User: What surface does this 68-residue minibinder cover on its target, a putative NAD(P)H nitroreductase from Colwelliaceae?

Target: MSAIDFLLKRQSNGFLTAPAPNKTDLDAILTAALAVPDHAGLNPYKFHIIANQGLAKLTNIYVQAIKANTDDELKLAKAEKMAYRAPMIIVVSTQYQQHPKVPMQEQFITAGCAVHSMQMAAGILGYGAMWRTGDLAYSDIVKTGLGIESNNDIVGFLYLGTKSKELASKPRRNHASYSEYWS

Starting binder: SDEMSPAQMREMEARIRRLFAEAAPELDFFGLYDLFEEMVYGSGFSARQARQAADLFIRLYNRRFLGR

Computed backbone of the complex, before any changes:
Amino acid sequence: MSAIDFLLKRQSNGFLTAPAPNKTDLDAILTAALAVPDHAGLNPYKFHIIANQGLAKLTNIYVQAIKANTDDELKLAKAEKMAYRAPMIIVVSTQYQQHPKVPMQEQFITAGCAVHSMQMAAGILGYGAMWRTGDLAYSDIVKTGLGIESNNDIVGFLYLGTKSKELASKPRRNHASYSEYWS
Amino acid sequence: SDEMSPAQMREMEARIRRLFAEAAPELDFFGLYDLFEEMVYGSGFSARQARQAADLFIRLYNRRFLGR
Repeated sequence: MSAIDFLLKRQSNGFLTAPAPNKTDLDAILTAALAVPDHAGLNPYKFHIIANQGLAKLTNIYVQAIKANTDDELKLAKAEKMAYRAPMIIVVSTQYQQHPKVPMQEQFITAGCAVHSMQMAAGILGYGAMWRTGDLAYSDIVKTGLGIESNNDIVGFLYLGTKSKELASKPRRNHASYSEYWS
Repeated sequence: SDEMSPAQMREMEARIRRLFAEAAPELDFFGLYDLFEEMVYGSGFSARQARQAADLFIRLYNRRFLGR
């Protein structure tokens, strides 16, 4: 598959099993995150790479966050299993910096580009990946549990693993619906 | 009591299996669980019955999609 064909056909896959990316592949995935557009070279992100026993620690944080807001047994049961749906999770958060020309919005966008580039690199290497957010991405309890300062944001949870199911290709929408040409 | 009867458990199992069979094939655990939640919320289950349904969903998911 050519590089352009990969980009045109890319889709998320949440059917993830062991093994997680090995050290060589993980290094490539993380390095790809560093190549994204970054105004003034601020590197405005931080990565938590969570696998093995780290998944149990993350599960405890998820359950604490959900219990703080609800007694709903369906939500609690979901929280107990969320981290175990992949063998590795990369949590991406912002590391905002004061800068005279780079507003926080651009820094958040750079961190989002880092997540997307990691997802692309994982796919190129043959892994499945799914970028998730939801209520846990906005939880102060989750941020505190991960040591993320209150002024920073969780951009997302990138679930990574070996694909356990191949998904049919999705048809793409027509880009003309979102485009206006000035010629 | 506040638990599902054996007949209710069998009916819930059948509903979960139908949900797996009919759902869009790209839905993973989280997508399927969201649909499952809506089904259970409409059933008027107690907290204990809802937990029993969730545990059943997880067992059936693992069996169907993870070979467990």

Reply: It covers a largely helical stretch from target Asp72 to Arg85, where Leu74 sits among charged residues, and reaches Phe15, Arg132 and the loop around Lys165. The structures are modeled, and every statement about binding is a prediction drawn from them rather than a measurement.

User: The first round makes the binder substitution Glu26Phe, at a loop residue resting against target Leu167. What happens?

Reply: Predicted affinity increases greatly, and this becomes the working design. Phe26 has no stable target contact, but binder Tyr61 now meets target Phe15, and binder Asn62 hydrogen-bonds to Arg85. The backbone hydrogen bond to target Lys165 moves from binder Pro25 to Ala24, while binder Asp28 loses its salt bridge to Arg132. The benefit may therefore be indirect.

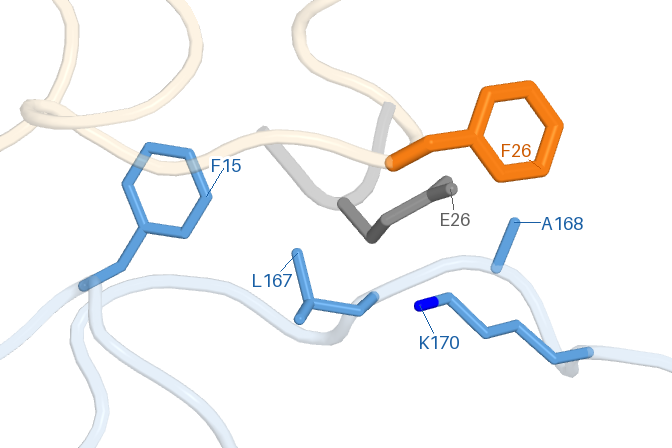
Glu26Phe is shown with target Phe15, Leu167, Ala168 and Lys170, with the old side chain gray, the new one orange and target residues blue. Each close-up shows one of several predicted models, with close polar atoms joined by dashes; the text goes by what most predictions agree on, which may be fewer bonds.

User: What about Ser43Leu, Asn62Asp and Phe65Tyr? Ser43 in helix 2 has no lasting contact. In helix 3, Asn62 bonds to target Arg85, and Phe65 touches Phe15, Ser164 and Lys165.

Reply: This variant is predicted to bind better, so all three enter the working design. Asp62 forms a salt bridge with target Arg85, Tyr65 keeps the earlier contacts, and Leu43 finds no partner. Charge pairing plausibly helps, though no substitution is tested alone.

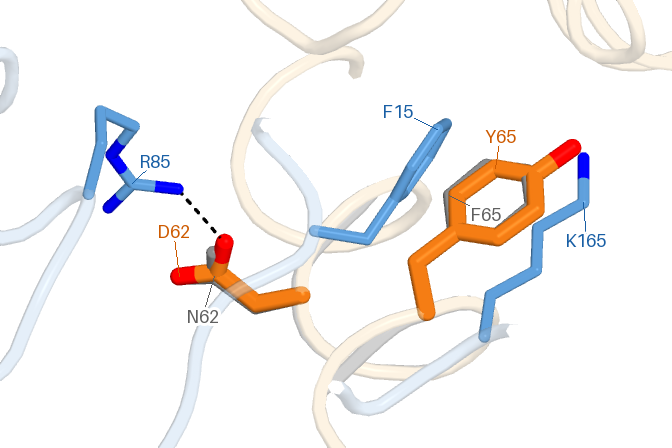
Phe65Tyr and Asn62Asp appear with target Phe15, Arg85 and Lys165.

User: How do Glu37Ile, Tyr41Lys and Arg51Met fare? In helix 2, Glu37 pairs with target Lys75, and Tyr41 hydrogen-bonds to Asp72. Arg51 in helix 3 bridges to target Glu73 and Glu80.

Reply: Predicted affinity decreases, and the working design stays. Ile37 touches target Leu74, Lys41 grazes Asp72, and Met51 touches Glu73. The lost salt bridges and hydrogen bond probably share the blame.

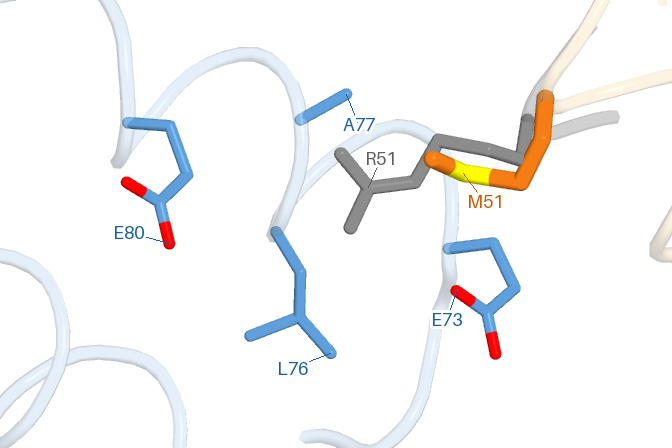
Arg51Met appears with target Glu73, Leu76, Ala77 and Glu80.

User: And Asp34Leu, Glu37Asp and Ile58Val? Asp34 and Glu37 in helix 2 pair with target Lys78 and Lys75, while Ile58 in helix 3 lies against Ala77 and Lys81.

Reply: The variant is predicted to bind far worse and cannot be placed reliably on the target. Removing one acid and shortening the other side chains may weaken both charge pairing and fit.

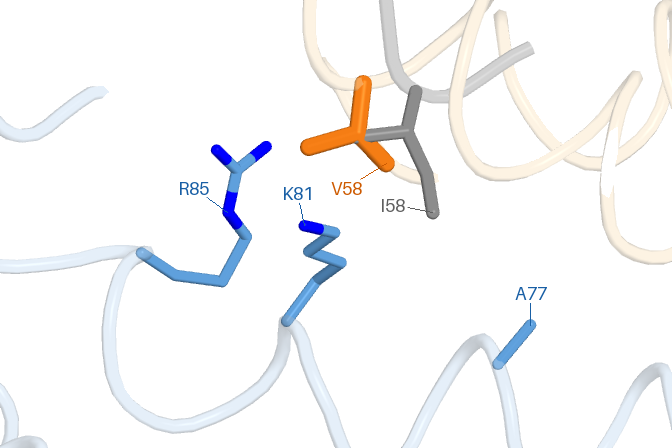
Ile58Val is drawn with target Ala77, Lys81 and Arg85.

User: What follows from Val40Ile, Tyr41Lys and Ile58Tyr? Val40 in helix 2 touches target Leu74, Tyr41 meets Asp72 and Leu74, and Ile58 meets Ala77 and Lys81.

Reply: A decrease in predicted affinity. Ile40 retains target Leu74 and Tyr58 additionally reaches Arg85, but Lys41 has no stable partner. The binder's loop gains hydrogen bonds, while its Phe30 and Tyr33 lose some packing. Either losing Tyr41 or accommodating larger residues could be responsible.

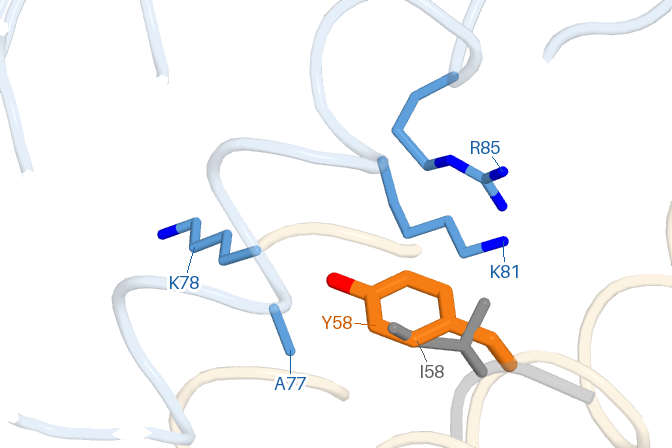
Ile58Tyr appears with target Ala77, Lys78, Lys81 and Arg85.

User: Consider Ala24Trp, Phe30Asp and Glu37Trp. Ala24 bonds through its backbone to target Lys165, and Glu37 pairs with Lys75. Phe30 in helix 2 nestles among target Lys78, Met82, Arg85, Arg132 and Tyr159.

Reply: Predicted affinity decreases sharply, with no dependable bound arrangement. A small acid probably cannot replace a ring lying against methionine, tyrosine and the hydrocarbon stems of basic residues, although the tryptophans may contribute.

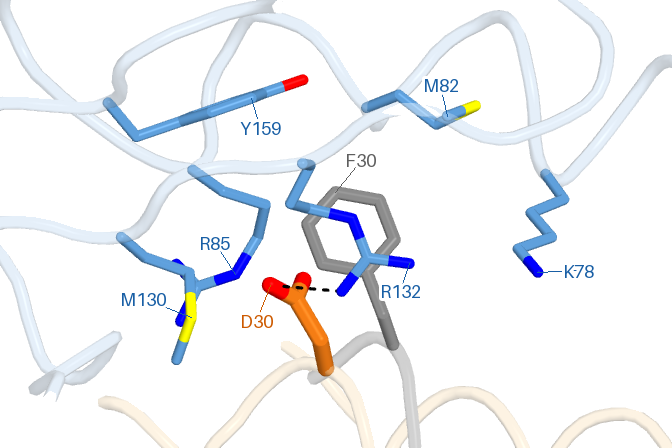
Phe30Asp is shown with target Lys78, Met82, Arg85, Met130, Arg132 and Tyr159.

User: What of Tyr33Gln, Glu37Gly and Tyr61Gln? Tyr33 in helix 2 touches target Leu74 and Lys78 and hydrogen-bonds to the Leu74 backbone. Glu37 pairs with target Lys75, and Tyr61 in helix 3 touches Phe15.

Reply: This combination is predicted to bind much worse, and its placement is uncertain. Aromatic packing is presumably lost, and glycine may also loosen the helix.

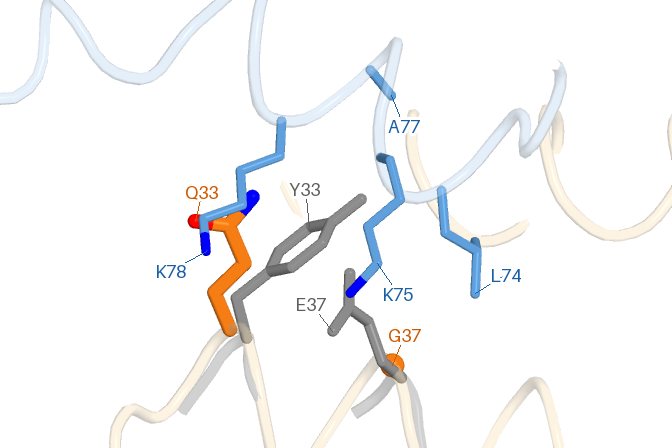
Tyr33Gln and Glu37Gly are overlaid on the earlier design's pose, with target Leu74, Lys75, Ala77 and Lys78.

User: What does Arg51Asp do alone? The arginine touches target Ala77 and forms salt bridges with Glu73 and Glu80.

Reply: Predicted affinity decreases greatly. Asp51 puts a negative charge near target Glu73, and binder Glu37 loses its packing against Lys75. Attraction has probably become repulsion, suggesting that this acidic patch prefers a positive partner.

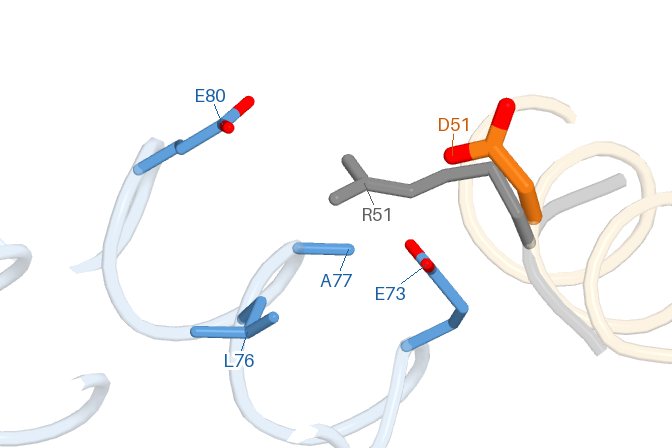
Arg51Asp is drawn with target Glu73, Leu76, Ala77 and Glu80.

User: And Leu66Tyr, in helix 3, where leucine only brushes target Leu16, Thr17, Arg85 and Ser164?

Reply: Predicted affinity is about the same, so Leu66 stays. Tyr66 lies against target Leu16, Thr17 and Ser164 and hydrogen-bonds to the Leu16 backbone. However, binder Tyr61 leaves target Phe15, so gains and losses may cancel.

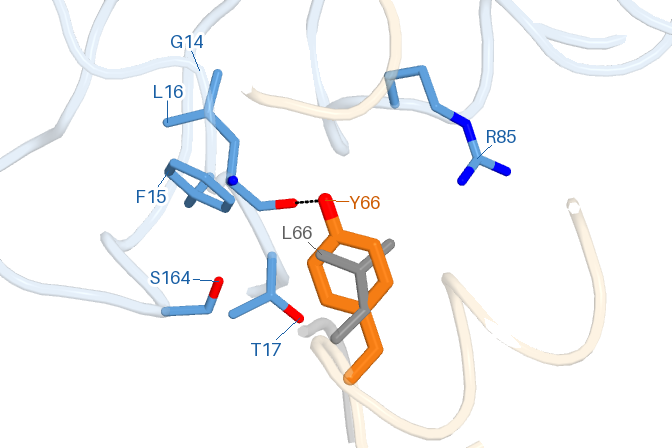
Leu66Tyr appears with target Phe15, Leu16, Thr17, Arg85 and Ser164.

User: How about Ala24Phe, at the loop residue whose backbone bonds to target Lys165?

Reply: It is predicted to bind about equally well and is not kept. The ring contacts target Phe15 and Lys165, perhaps just compensating for the lost hydrogen bond.

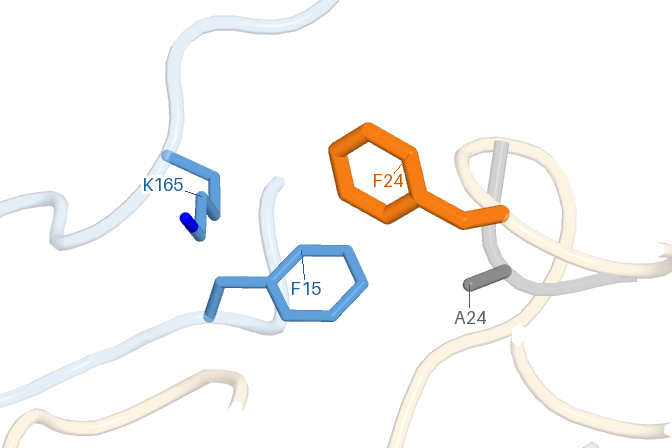
Ala24Phe is shown with target Phe15 and Lys165.

User: This round combines Glu37Asn, Arg51Ile and Ile58Arg. Glu37 pairs with target Lys75, Arg51 with Glu73 and Glu80, and Ile58 touches Ala77 and Lys81. What results?

Reply: A large decrease in predicted affinity, without a trustworthy model of the complex. Neutral residues cannot preserve those salt bridges, and Arg58 might repel target Lys81.

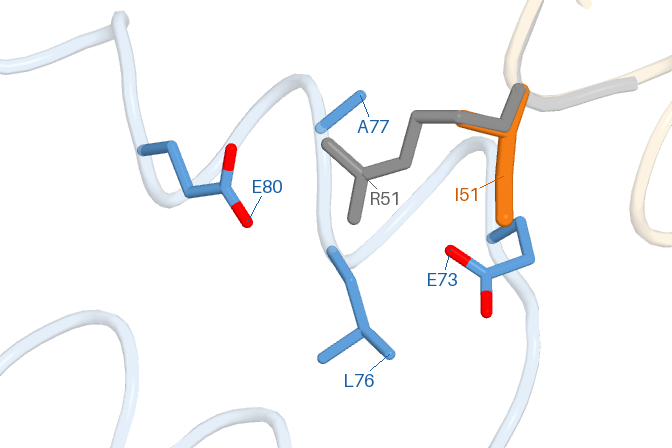
Arg51Ile is overlaid on the earlier design's pose, with target Glu73, Leu76, Ala77 and Glu80.

User: What about Phe30Val, Val40Ala and Asp62Gly? Phe30 occupies the site around target Met82, Val40 touches Leu74, and Asp62 pairs with Arg85.

Reply: The design is predicted to bind far worse, and its contacts cannot be assigned reliably. Every side chain shrinks, probably sacrificing packing along with the salt bridge.

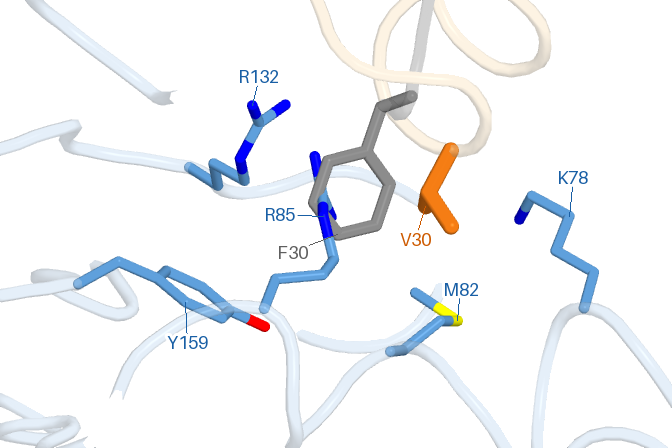
Phe30Val appears with target Lys78, Met82, Arg85, Arg132 and Tyr159.

User: And Phe29Trp, in helix 2, where phenylalanine leans on target Arg85?

Reply: Predicted affinity hardly changes, and Phe29 remains. Trp29 touches target Lys78 as well as Arg85, and the binder's loop gains hydrogen bonds, while binder Phe30 trades Lys78 for Met130. The rearrangement seems to bring no net benefit.

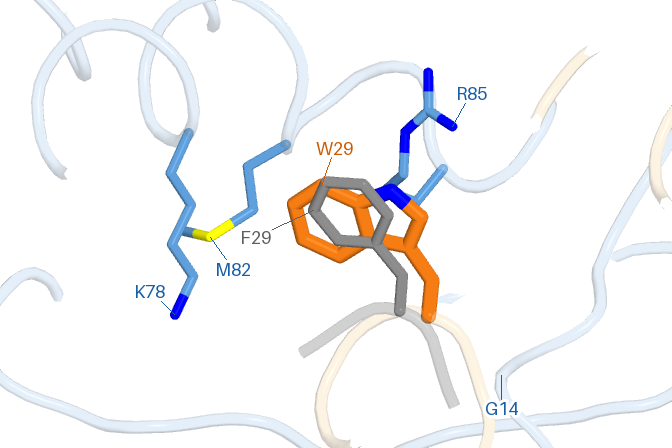
Phe29Trp is drawn with target Gly14, Lys78, Met82 and Arg85.

User: How does Phe36Met fare? This helix 2 residue only grazes target Leu74.

Reply: Predicted binding stays about level, leaving the working design unchanged. Met36 also grazes target Leu74, and binder Tyr33 gains a hydrogen bond to the target's Lys78 backbone. Such a marginal contact probably suits either hydrophobic residue.

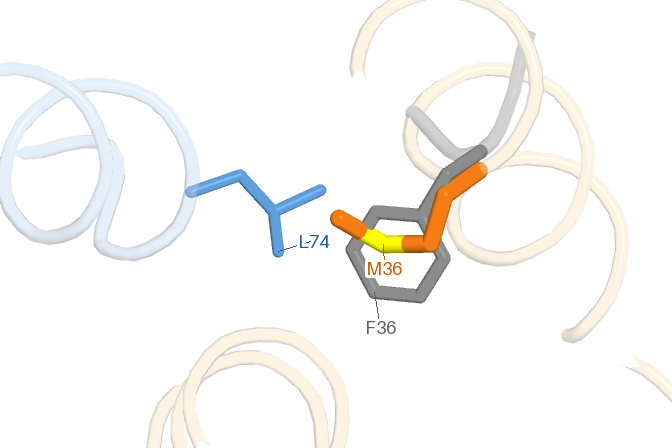
Phe36Met is shown with target Leu74.

User: What happens with Arg51Phe, Ala54Phe and Arg68Thr? Arg51 pairs with target Glu73 and Glu80, Ala54 in helix 3 skims Leu74 and Ala77, and terminal Arg68 sits near the similarly charged target Arg85.

Reply: Predicted affinity decreases steeply, and no reliable placement emerges. Lost salt bridges and crowding at position 54 could outweigh any relief from repulsion.

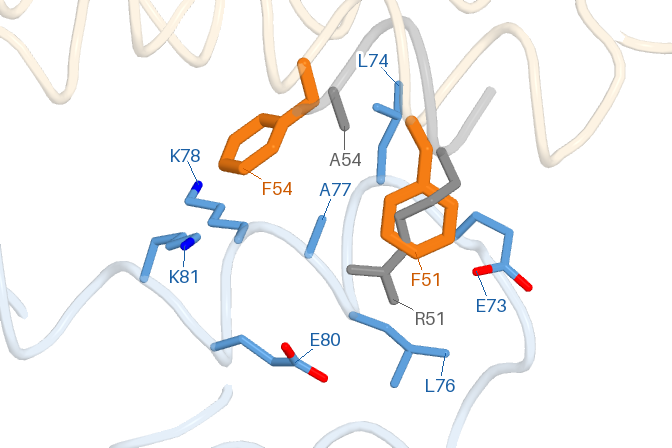
Arg51Phe and Ala54Phe appear with target Glu73, Leu74, Ala77 and Glu80.

User: And Leu27Tyr, Phe30Tyr and Asp34Tyr? Leu27 in the loop brushes target Phe15, Phe30 sits in the site around Met82, and Asp34 pairs with Lys78.

Reply: This variant is predicted to bind much worse. Tyr27 and Tyr34 lack stable contacts, Tyr30 retains only target Lys78 and Met82, and binder Glu37 loses Lys75. The added hydroxyl at position 30 may fit poorly, but its effect cannot be separated from the other substitutions.

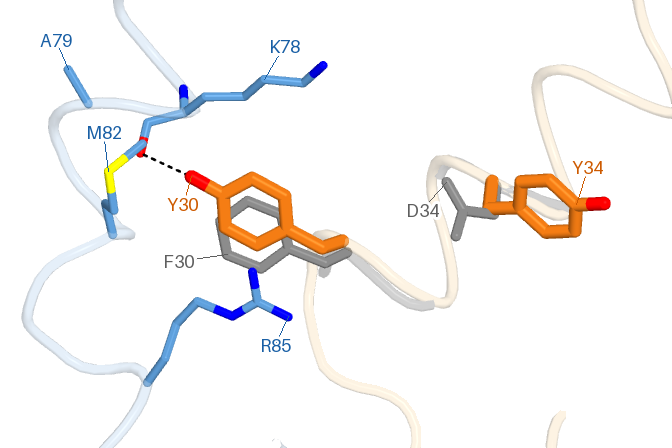
Phe30Tyr and Asp34Tyr appear with target Lys78, Ala79, Met82 and Arg85, with the old binder overlaid on the new pose.

User: Which design is best overall?

Reply: The working design carrying Glu26Phe, Ser43Leu, Asn62Asp and Phe65Tyr, which is predicted to bind far better than the start.

Final binder: SDEMSPAQMREMEARIRRLFAEAAPFLDFFGLYDLFEEMVYGLGFSARQARQAADLFIRLYDRRYLGR

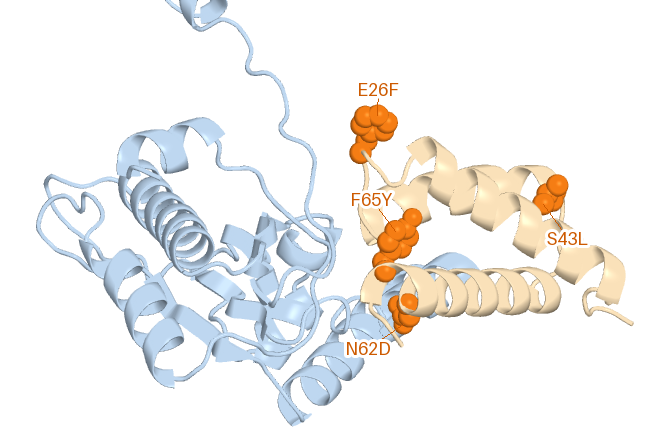
The whole final complex shows the target in pale blue and the binder in pale orange, with side chains that differ from the start as orange spheres.

User: What does this target want from a binder?

Reply: The predictions favor matched charges around hydrophobic packing. Binder Arg51 faces target Glu73 and Glu80, while binder Asp34, Glu37 and Asp62 meet target Lys78, Lys75 and Arg85, respectively. For packing, they favor binder Phe30 beside target Met82, binder Tyr33, Val40 and Tyr41 around target Leu74, binder Ile58 against target Ala77 and Lys81, and aromatic rings at binder positions 61 and 65 against target Phe15.

Phenylalanine over glutamate at binder position 26 and arginine over aspartate at 51 have the clearest support, since the other preferences rest on modeled contacts and combined substitutions. Larger rings at 24, 29 or 66 add contacts without improving predicted affinity. The predictions argue against an acid at 51, and against combinations that strip away salt bridges, replace Phe30 or remove the tyrosines around target Leu74.